Mutating a helical minibinder against bacterial ribosome recycling factor

The target, bacterial ribosome recycling factor: MDNDIKQKLHEVKEWLQKEYSSIRTGQANPALLDSVKVESYGSFMSINQVGSIGVEDARTLRISVWDNSQIAALERAVRESDLGVSIVTDSSGLRVIFPELTSERRVQLLKLAKSKLEDARISVRAVRDEAMKAIDKSEKDGDIGEDEKFSQREGVQSAVDDANRSLEELFTGKEAELNK

The starting binder, 76 residues long: SERAESEAEAKRLFDEAVELLEEMVAEGIASEENRRLLSALKRLGPEIQLRFLGAEGMRNFMREEVEALREARAAQ

Folding the sequences together gives this model.
Amino acid sequence: MDNDIKQKLHEVKEWLQKEYSSIRTGQANPALLDSVKVESYGSFMSINQVGSIGVEDARTLRISVWDNSQIAALERAVRESDLGVSIVTDSSGLRVIFPELTSERRVQLLKLAKSKLEDARISVRAVRDEAMKAIDKSEKDGDIGEDEKFSQREGVQSAVDDANRSLEELFTGKEAELNK
Amino acid sequence: SERAESEAEAKRLFDEAVELLEEMVAEGIASEENRRLLSALKRLGPEIQLRFLGAEGMRNFMREEVEALREARAAQ
Repeated sequence: MDNDIKQKLHEVKEWLQKEYSSIRTGQANPALLDSVKVESYGSFMSINQVGSIGVEDARTLRISVWDNSQIAALERAVRESDLGVSIVTDSSGLRVIFPELTSERRVQLLKLAKSKLEDARISVRAVRDEAMKAIDKSEKDGDIGEDEKFSQREGVQSAVDDANRSLEELFTGKEAELNK
Repeated sequence: SERAESEAEAKRLFDEAVELLEEMVAEGIASEENRRLLSALKRLGPEIQLRFLGAEGMRNFMREEVEALREARAAQ
């Protein structure tokens, strides 16, 4: 019983984490380059196959190539992608610069993040109500006494409080990310 | 099976709740809480609700929501 509710609450948290990972924030993230293919030696390669990707600052990725002759192909591949980035090339690679979010877009994404938090909170309430009903039924059926019912209901509420706190932390983290 | 019957009932109740909420919005009688619930249900969908609550949990939750919506609508 206790493990079942904690697993259901964990599923809600994982869902919100995944939803937030899909909200693009303008922050530099090497994963954003996963779709970019570089034409090299007659075949198409991922950026990781032609060099290393590092985060230089909040909006800048640094790509250092293994072979400097690949810089032009790398620049062309990034420029031809639909990422909406600026590129600065040097002798050992390039910088991929992500534009800042507009104030309007930032507000829109914050609203989206908040509404997904509300979706998760509705789901937590449903999980709580189902667990409380199961406990009440067990007491009515004679499977547990009044003291056990009270103790189990307090355990459910504690798990729910922890889950809601975790969801708020996810939102606060996304909010901070969107404000960078 | 009992699980399969609960799941089918849960999905029917999910669809009914969405229908009721959409009708109440169109009639101009949906509360702010009703609008938030409708948005949540449409974004999550029945499969995600089933994942979070299980078949019995989803059925029970959706049954209560449908009944509350019918009562609220009837009071108008």

The site lies on two helical stretches of the target. One supplies Lys8, Glu11, Val12 and Trp15, and the other runs from about Ser115 to Lys133, mixing charged residues with nonpolar ones such as Ile122, Ala126 and Val127. The binder faces it with helix 2 (Ala40, Arg43, Leu44), helix 3 (Ile48, Arg51, Phe52, Leu53) and helix 4 (Asn60, Phe61, Glu64). Every structure and binding effect described here comes from computation, not measurement.

Mutations are always in the binder. Each design is built on the current lead, meaning the best design so far, and is compared with it. The starting binder is the first lead.

Design 1. R43V and L53K go in together. Arg43 forms a salt bridge with the target's Asp119, while Leu53 rests against the target's Ala126 and Val127 and makes a backbone hydrogen bond to its Lys8. Predicted binding is weaker, and the starting binder remains the lead. The variant has no reliable modelled placement, so its contacts are unknown. Valine cannot pair with a carboxylate, and lysine would bring a charge onto a nonpolar patch, so either mutation could be responsible.

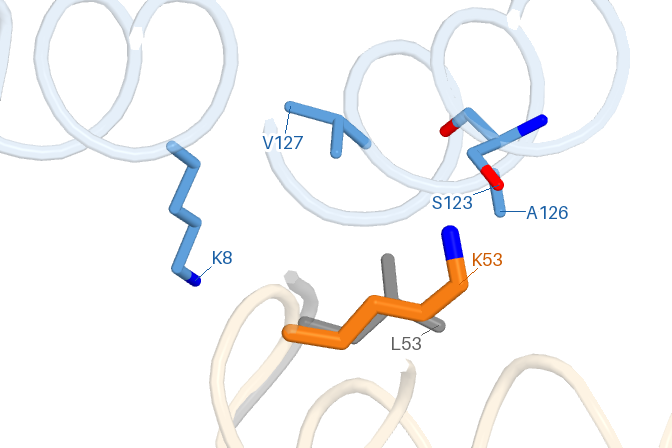
L53K laid onto the earlier design's pose beside target Lys8, Ser123, Ala126 and Val127, with the old side chain gray, the new one orange and the target's residues blue. Dashes in these pictures mark polar contacts in a single prediction; the description keeps to bonds found in a majority of the models.

Design 2. This one combines R36F with R43H. Arg36, on helix 2, only grazes the target's Ile122, and Arg43 is the partner of its Asp119. The pair is expected to reduce affinity and is not kept. How the variant sits on the target is uncertain. Two positive charges are removed near the target's acidic Glu118 and Asp119, which may weaken the attraction, but the two mutations cannot be judged separately here.

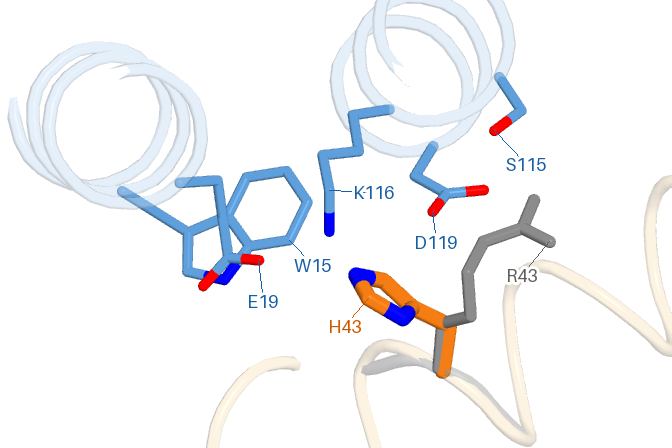
R43H laid onto the earlier design's pose, with target Trp15, Glu19, Ser115, Lys116 and Asp119.

Design 3. The mutations are F52K and E65D. Phe52 lies against Glu11, Val12, Trp15 and Ser123, spanning both target helices, whereas Glu65 has no lasting contact with the target. Binding is predicted to be weaker, so the lead stands. No dependable model of the complex emerges. Losing Phe52 is the likelier cause, since a flexible, charged lysine is a poor substitute for a flat ring against valine and tryptophan, though E65D could contribute.

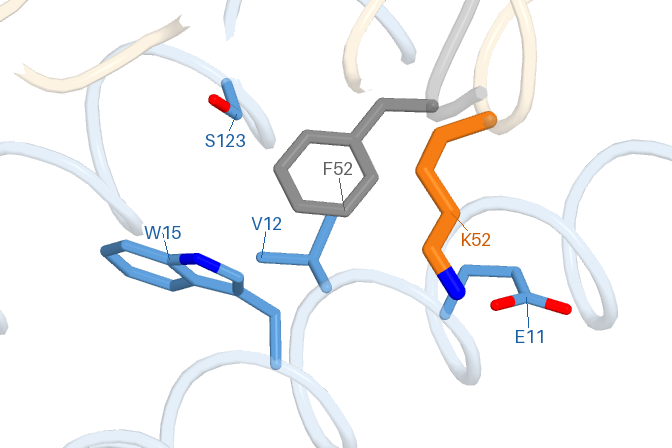
F52K laid onto the earlier design's pose, with target Glu11, Val12, Trp15 and Ser123.

Design 4. Next come N34Q and L53M. Asn34, on helix 2, does not consistently touch the target, and Leu53 covers its Ala126 and Val127. Predicted binding is much stronger, and this design becomes the current lead, with both mutations carried forward. Met53 keeps that packing and the backbone hydrogen bond to Lys8, and it also reaches the target's Glu130. Gln34 still has no regular partner. A longer, unbranched nonpolar side chain may fit this surface better, and glutamine generally suits a helix better than asparagine, so the gain could come from either or both.

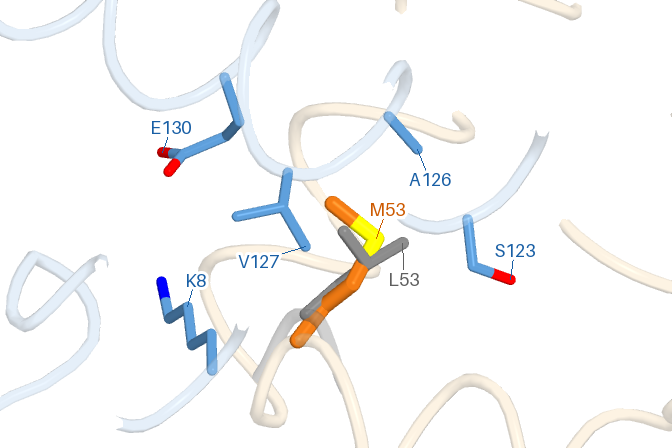
L53M with target Lys8, Ser123, Ala126, Val127 and Glu130.

Design 5. E33R and E56D change glutamates on helices 2 and 4, neither of which holds a stable contact with the target in the current lead. Together they are expected to reduce affinity sharply, and both are dropped. Arg33 and Asp56 make no stable contacts either, so the contacts do not explain the loss. Arg33 might be repelled by the target's nearby Arg125, or aspartate might suit helix 4 less well, but these are guesses.

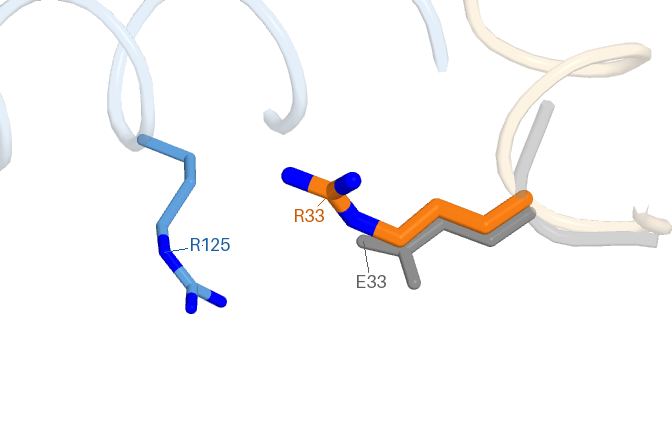
E33R with target Arg125.

Design 6. G57Y is a single mutation on helix 4, where Gly57 just brushes the target's Glu130. Predicted binding is far weaker, and the lead is unchanged. The variant cannot be placed on the target with confidence. Glycine has no side chain and lets helices approach closely, so the likely problem is that a tyrosine ring has no room here.

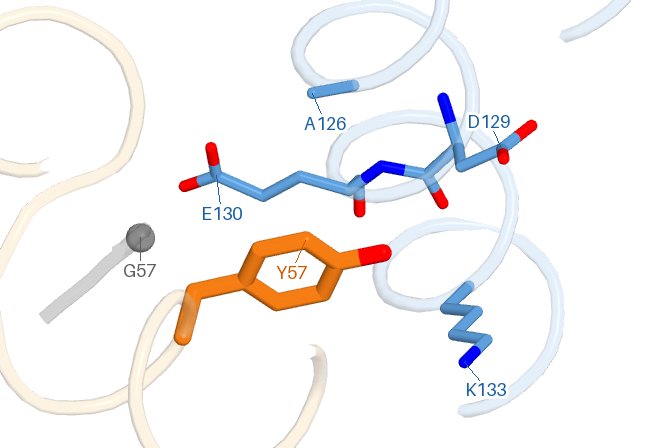
G57Y with target Ala126, Asp129, Glu130 and Lys133.

Design 7. E56K reverses the charge of Glu56, which has no persistent partner on the target. Predicted binding is essentially unchanged, and the current lead keeps its glutamate. Lys56 finds no persistent partner either. The position probably faces solvent, where a long side chain of either charge is acceptable.

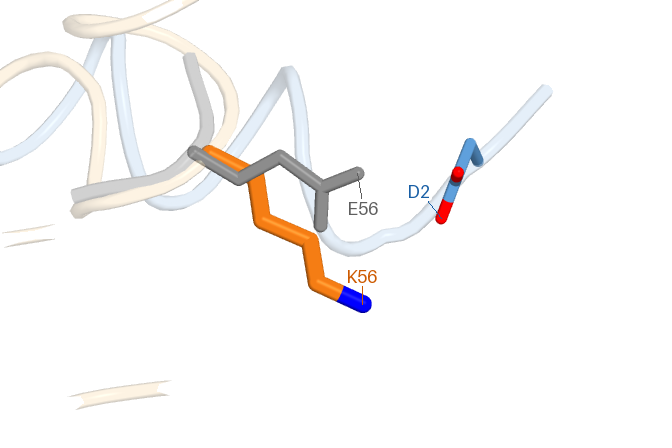
E56K with target Asp2.

Design 8. F61Y adds a hydroxyl to the helix 4 ring that sits against the target's Ala126. The mutation is expected to enhance affinity, and it joins Gln34 and Met53 in the new lead. Tyr61 retains the Ala126 contact and also packs against the target's Glu130. As the only mutation, it can be credited with the gain. Tyrosine plausibly suits the border between a nonpolar patch and acidic residues, although no specific hydrogen bond to the target is evident.

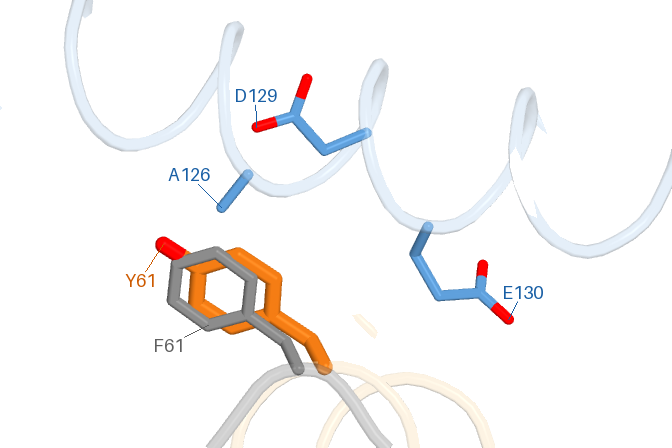
F61Y with target Ala126, Asp129 and Glu130.

Design 9. Q49W and F52R both fall on helix 3. Gln49 makes only glancing contact with the target's Ala126, while Phe52 nestles among its Glu11, Val12, Trp15 and Ser123. The result is much weaker predicted binding, and neither mutation is kept. The bound arrangement is too uncertain to read contacts from. Arginine could in principle pair with Glu11, but it probably cannot replace the ring's nonpolar packing, and a bulky tryptophan at 49 may add crowding.

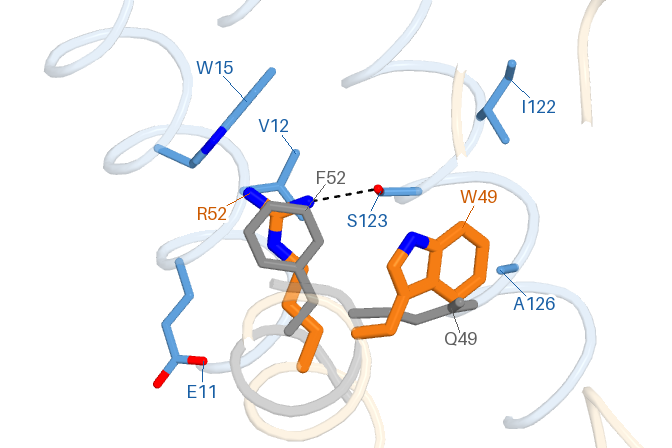
F52R and Q49W with target Glu11, Val12, Trp15, Ile122, Ser123 and Ala126.

Design 10. Here A40P is paired with E64D. In the current lead, Ala40 lies against the target's Asp119 and Ile122, and Glu64 both packs against its Lys133 and forms a salt bridge with it. Predicted binding is weaker, so the lead stays. Pro40 touches Ile122 but no longer Asp119, and the shorter Asp64 keeps the salt bridge without the packing. Elsewhere, the binder's Leu37 settles against Ile122, while its Arg36 loses a salt bridge that the lead makes with the target's Glu118. These shifts suggest that proline, which lacks a backbone NH, distorts helix 2, though the shortening at 64 may also cost something.

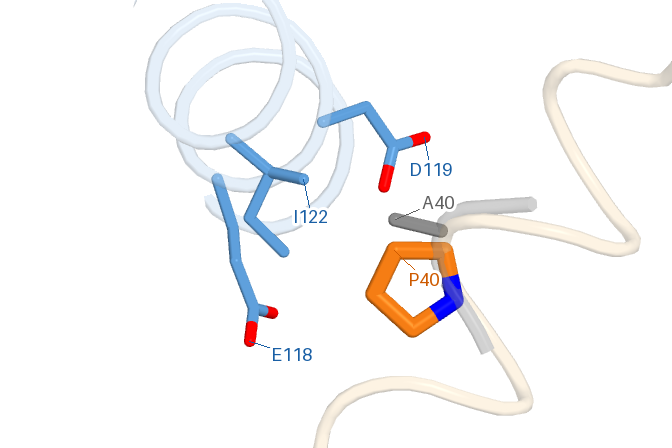
A40P with target Glu118, Asp119 and Ile122.

Design 11. The mutations are E33N and E64K. In the model of the current lead, Glu33 now forms a salt bridge with the target's Arg125, and Glu64 pairs with its Lys133. This combination is expected to reduce affinity greatly and is set aside. Asn33 has no lasting contact, and Lys64 puts a positive charge close to Lys133. Losing two ion pairs while adding a repulsion is a plausible explanation, with each mutation's share unknown.

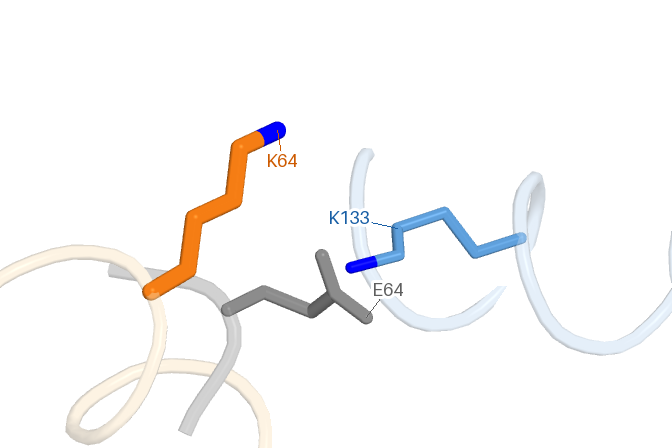
E64K with target Lys133.

Design 12. R36L and L37H alter neighbours on helix 2. Arg36 is paired with the target's Glu118, and Leu37 lightly touches its Ile122. Binding comes out far weaker in the prediction, leaving the lead in place. There is no trustworthy placement to inspect. Leucine cannot keep the salt bridge, and the more polar histidine may disturb packing near Ile122 or within the binder itself.

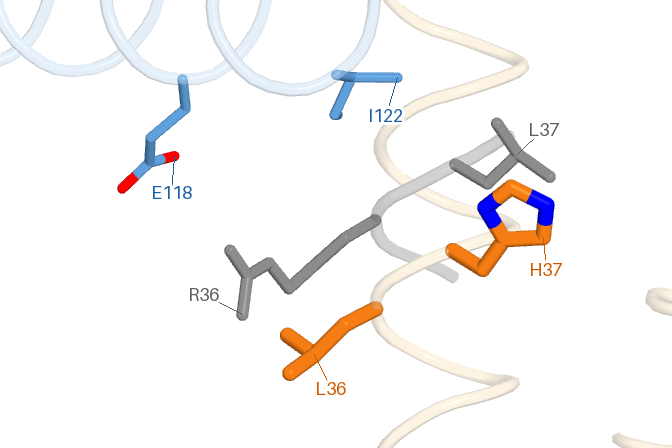
R36L and L37H with target Glu118 and Ile122.

Design 13. R36S and R51H replace two arginines that form salt bridges, Arg36 with the target's Glu118 and Arg51 with its Glu11. A large drop in affinity is predicted, and both arginines stay. The model does not settle on a convincing complex. Serine is short and neutral, and histidine is shorter than arginine and mostly uncharged at neutral pH, so the binder probably gives up an ion pair on each target helix.

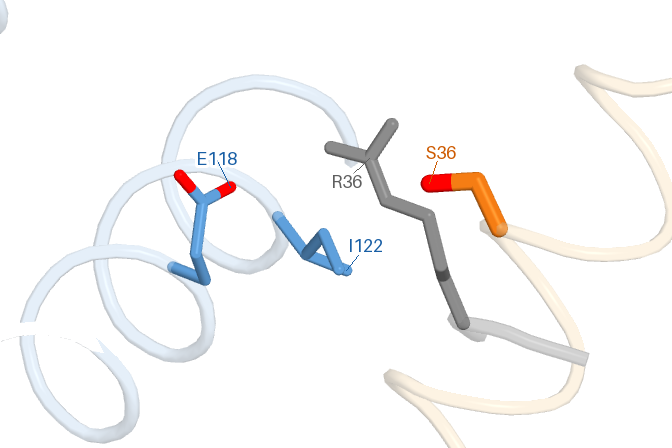
R36S with target Glu118 and Ile122.

Design 14. F52E comes with E64Y. Phe52 contacts the target's Glu11, Val12, Trp15 and Ser123, and Glu64 holds its Lys133. Predicted binding is much weaker, and the lead is retained. The variant's position on the target is unresolved. Glutamate at 52 would put a negative charge on a largely nonpolar surface next to Glu11, and tyrosine at 64 cannot form a salt bridge. Either could account for the loss.

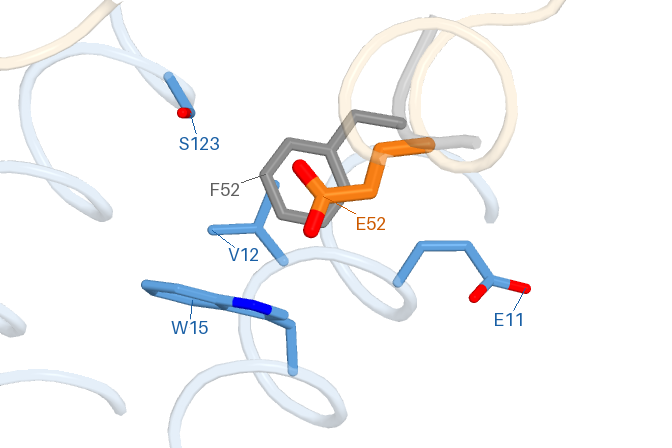
F52E laid onto the earlier design's pose, with target Glu11, Val12, Trp15 and Ser123.

Design 15. R43H is combined with Q49M. Arg43 packs against the target's Asp119 and forms a salt bridge with it, while Gln49 skims its Ala126. The two are expected to enhance affinity, and this design takes over as the lead. His43 still packs against Asp119, with a hydrogen bond in place of the salt bridge, and Met49 lightly contacts the target's Ser123 and Ala126. A compact hydrogen-bonding ring may be enough for Asp119, and methionine may suit the nonpolar surface near Ala126. R43H also appears in design 2, where predicted binding is weaker, but the accompanying mutation and the background differ, so its own effect remains open.

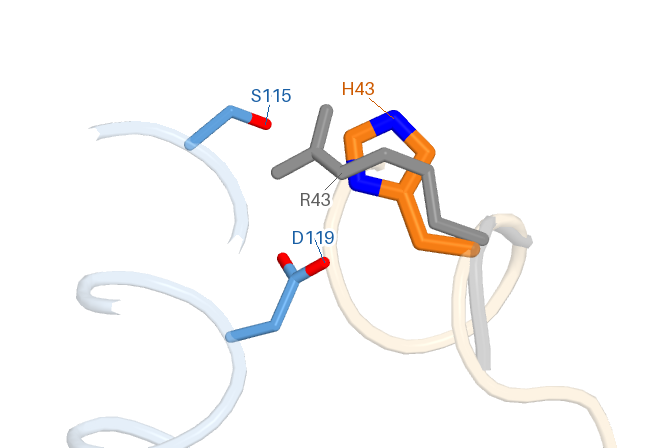
R43H with target Ser115 and Asp119.

The best design overall is design 15, which carries N34Q, R43H, Q49M, L53M and F61Y. Its predicted binding is much stronger than that of the starting binder, and its interface is modelled with confidence.

Its sequence: SERAESEAEAKRLFDEAVELLEEMVAEGIASEEQRRLLSALKHLGPEIMLRFMGAEGMRNYMREEVEALREARAAQ

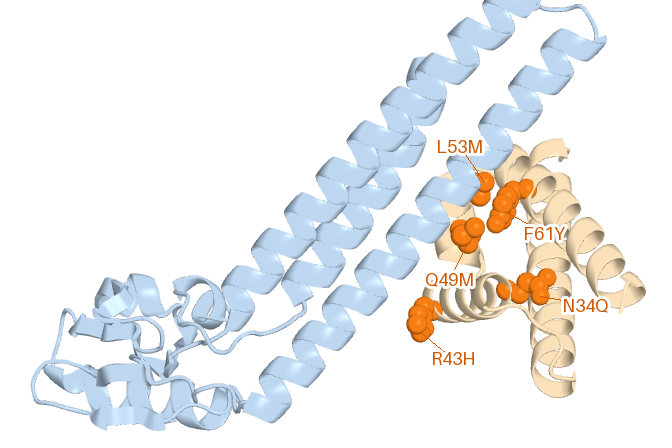
The whole final complex, with the target pale blue, the binder pale orange and the side chains that differ from the start as orange spheres.

For this target, the predictions favor a nonpolar centre on the binder. Leu44, Ile48 and Phe52 gather around the target's Trp15, with Phe52 reaching across to the other helix. Met53 covers the target's Ala126 and Val127 while its backbone bonds to Lys8, and Tyr61 spans Ala126 and Glu130. Of the retained mutations, only the tyrosine has a benefit shown on its own.

Around that centre, they favor polar side chains matched to the target: Arg36 for Glu118, Arg51 for Glu11, Glu64 for Lys133, Asn60 for Glu130, and histidine or arginine at 43 for Asp119. Glu33 seems worth keeping near the target's Arg125, although that salt bridge appears only in some models. Small residues suit the close approaches at Ala40 and Gly57, while position 56 accepts either glutamate or lysine.

The predictions argue against bulk at 57 and, less firmly because these mutations come in pairs, against a charge at 52 or 53, proline at 40, a positive charge at 64, and giving up the arginines at 36 and 51.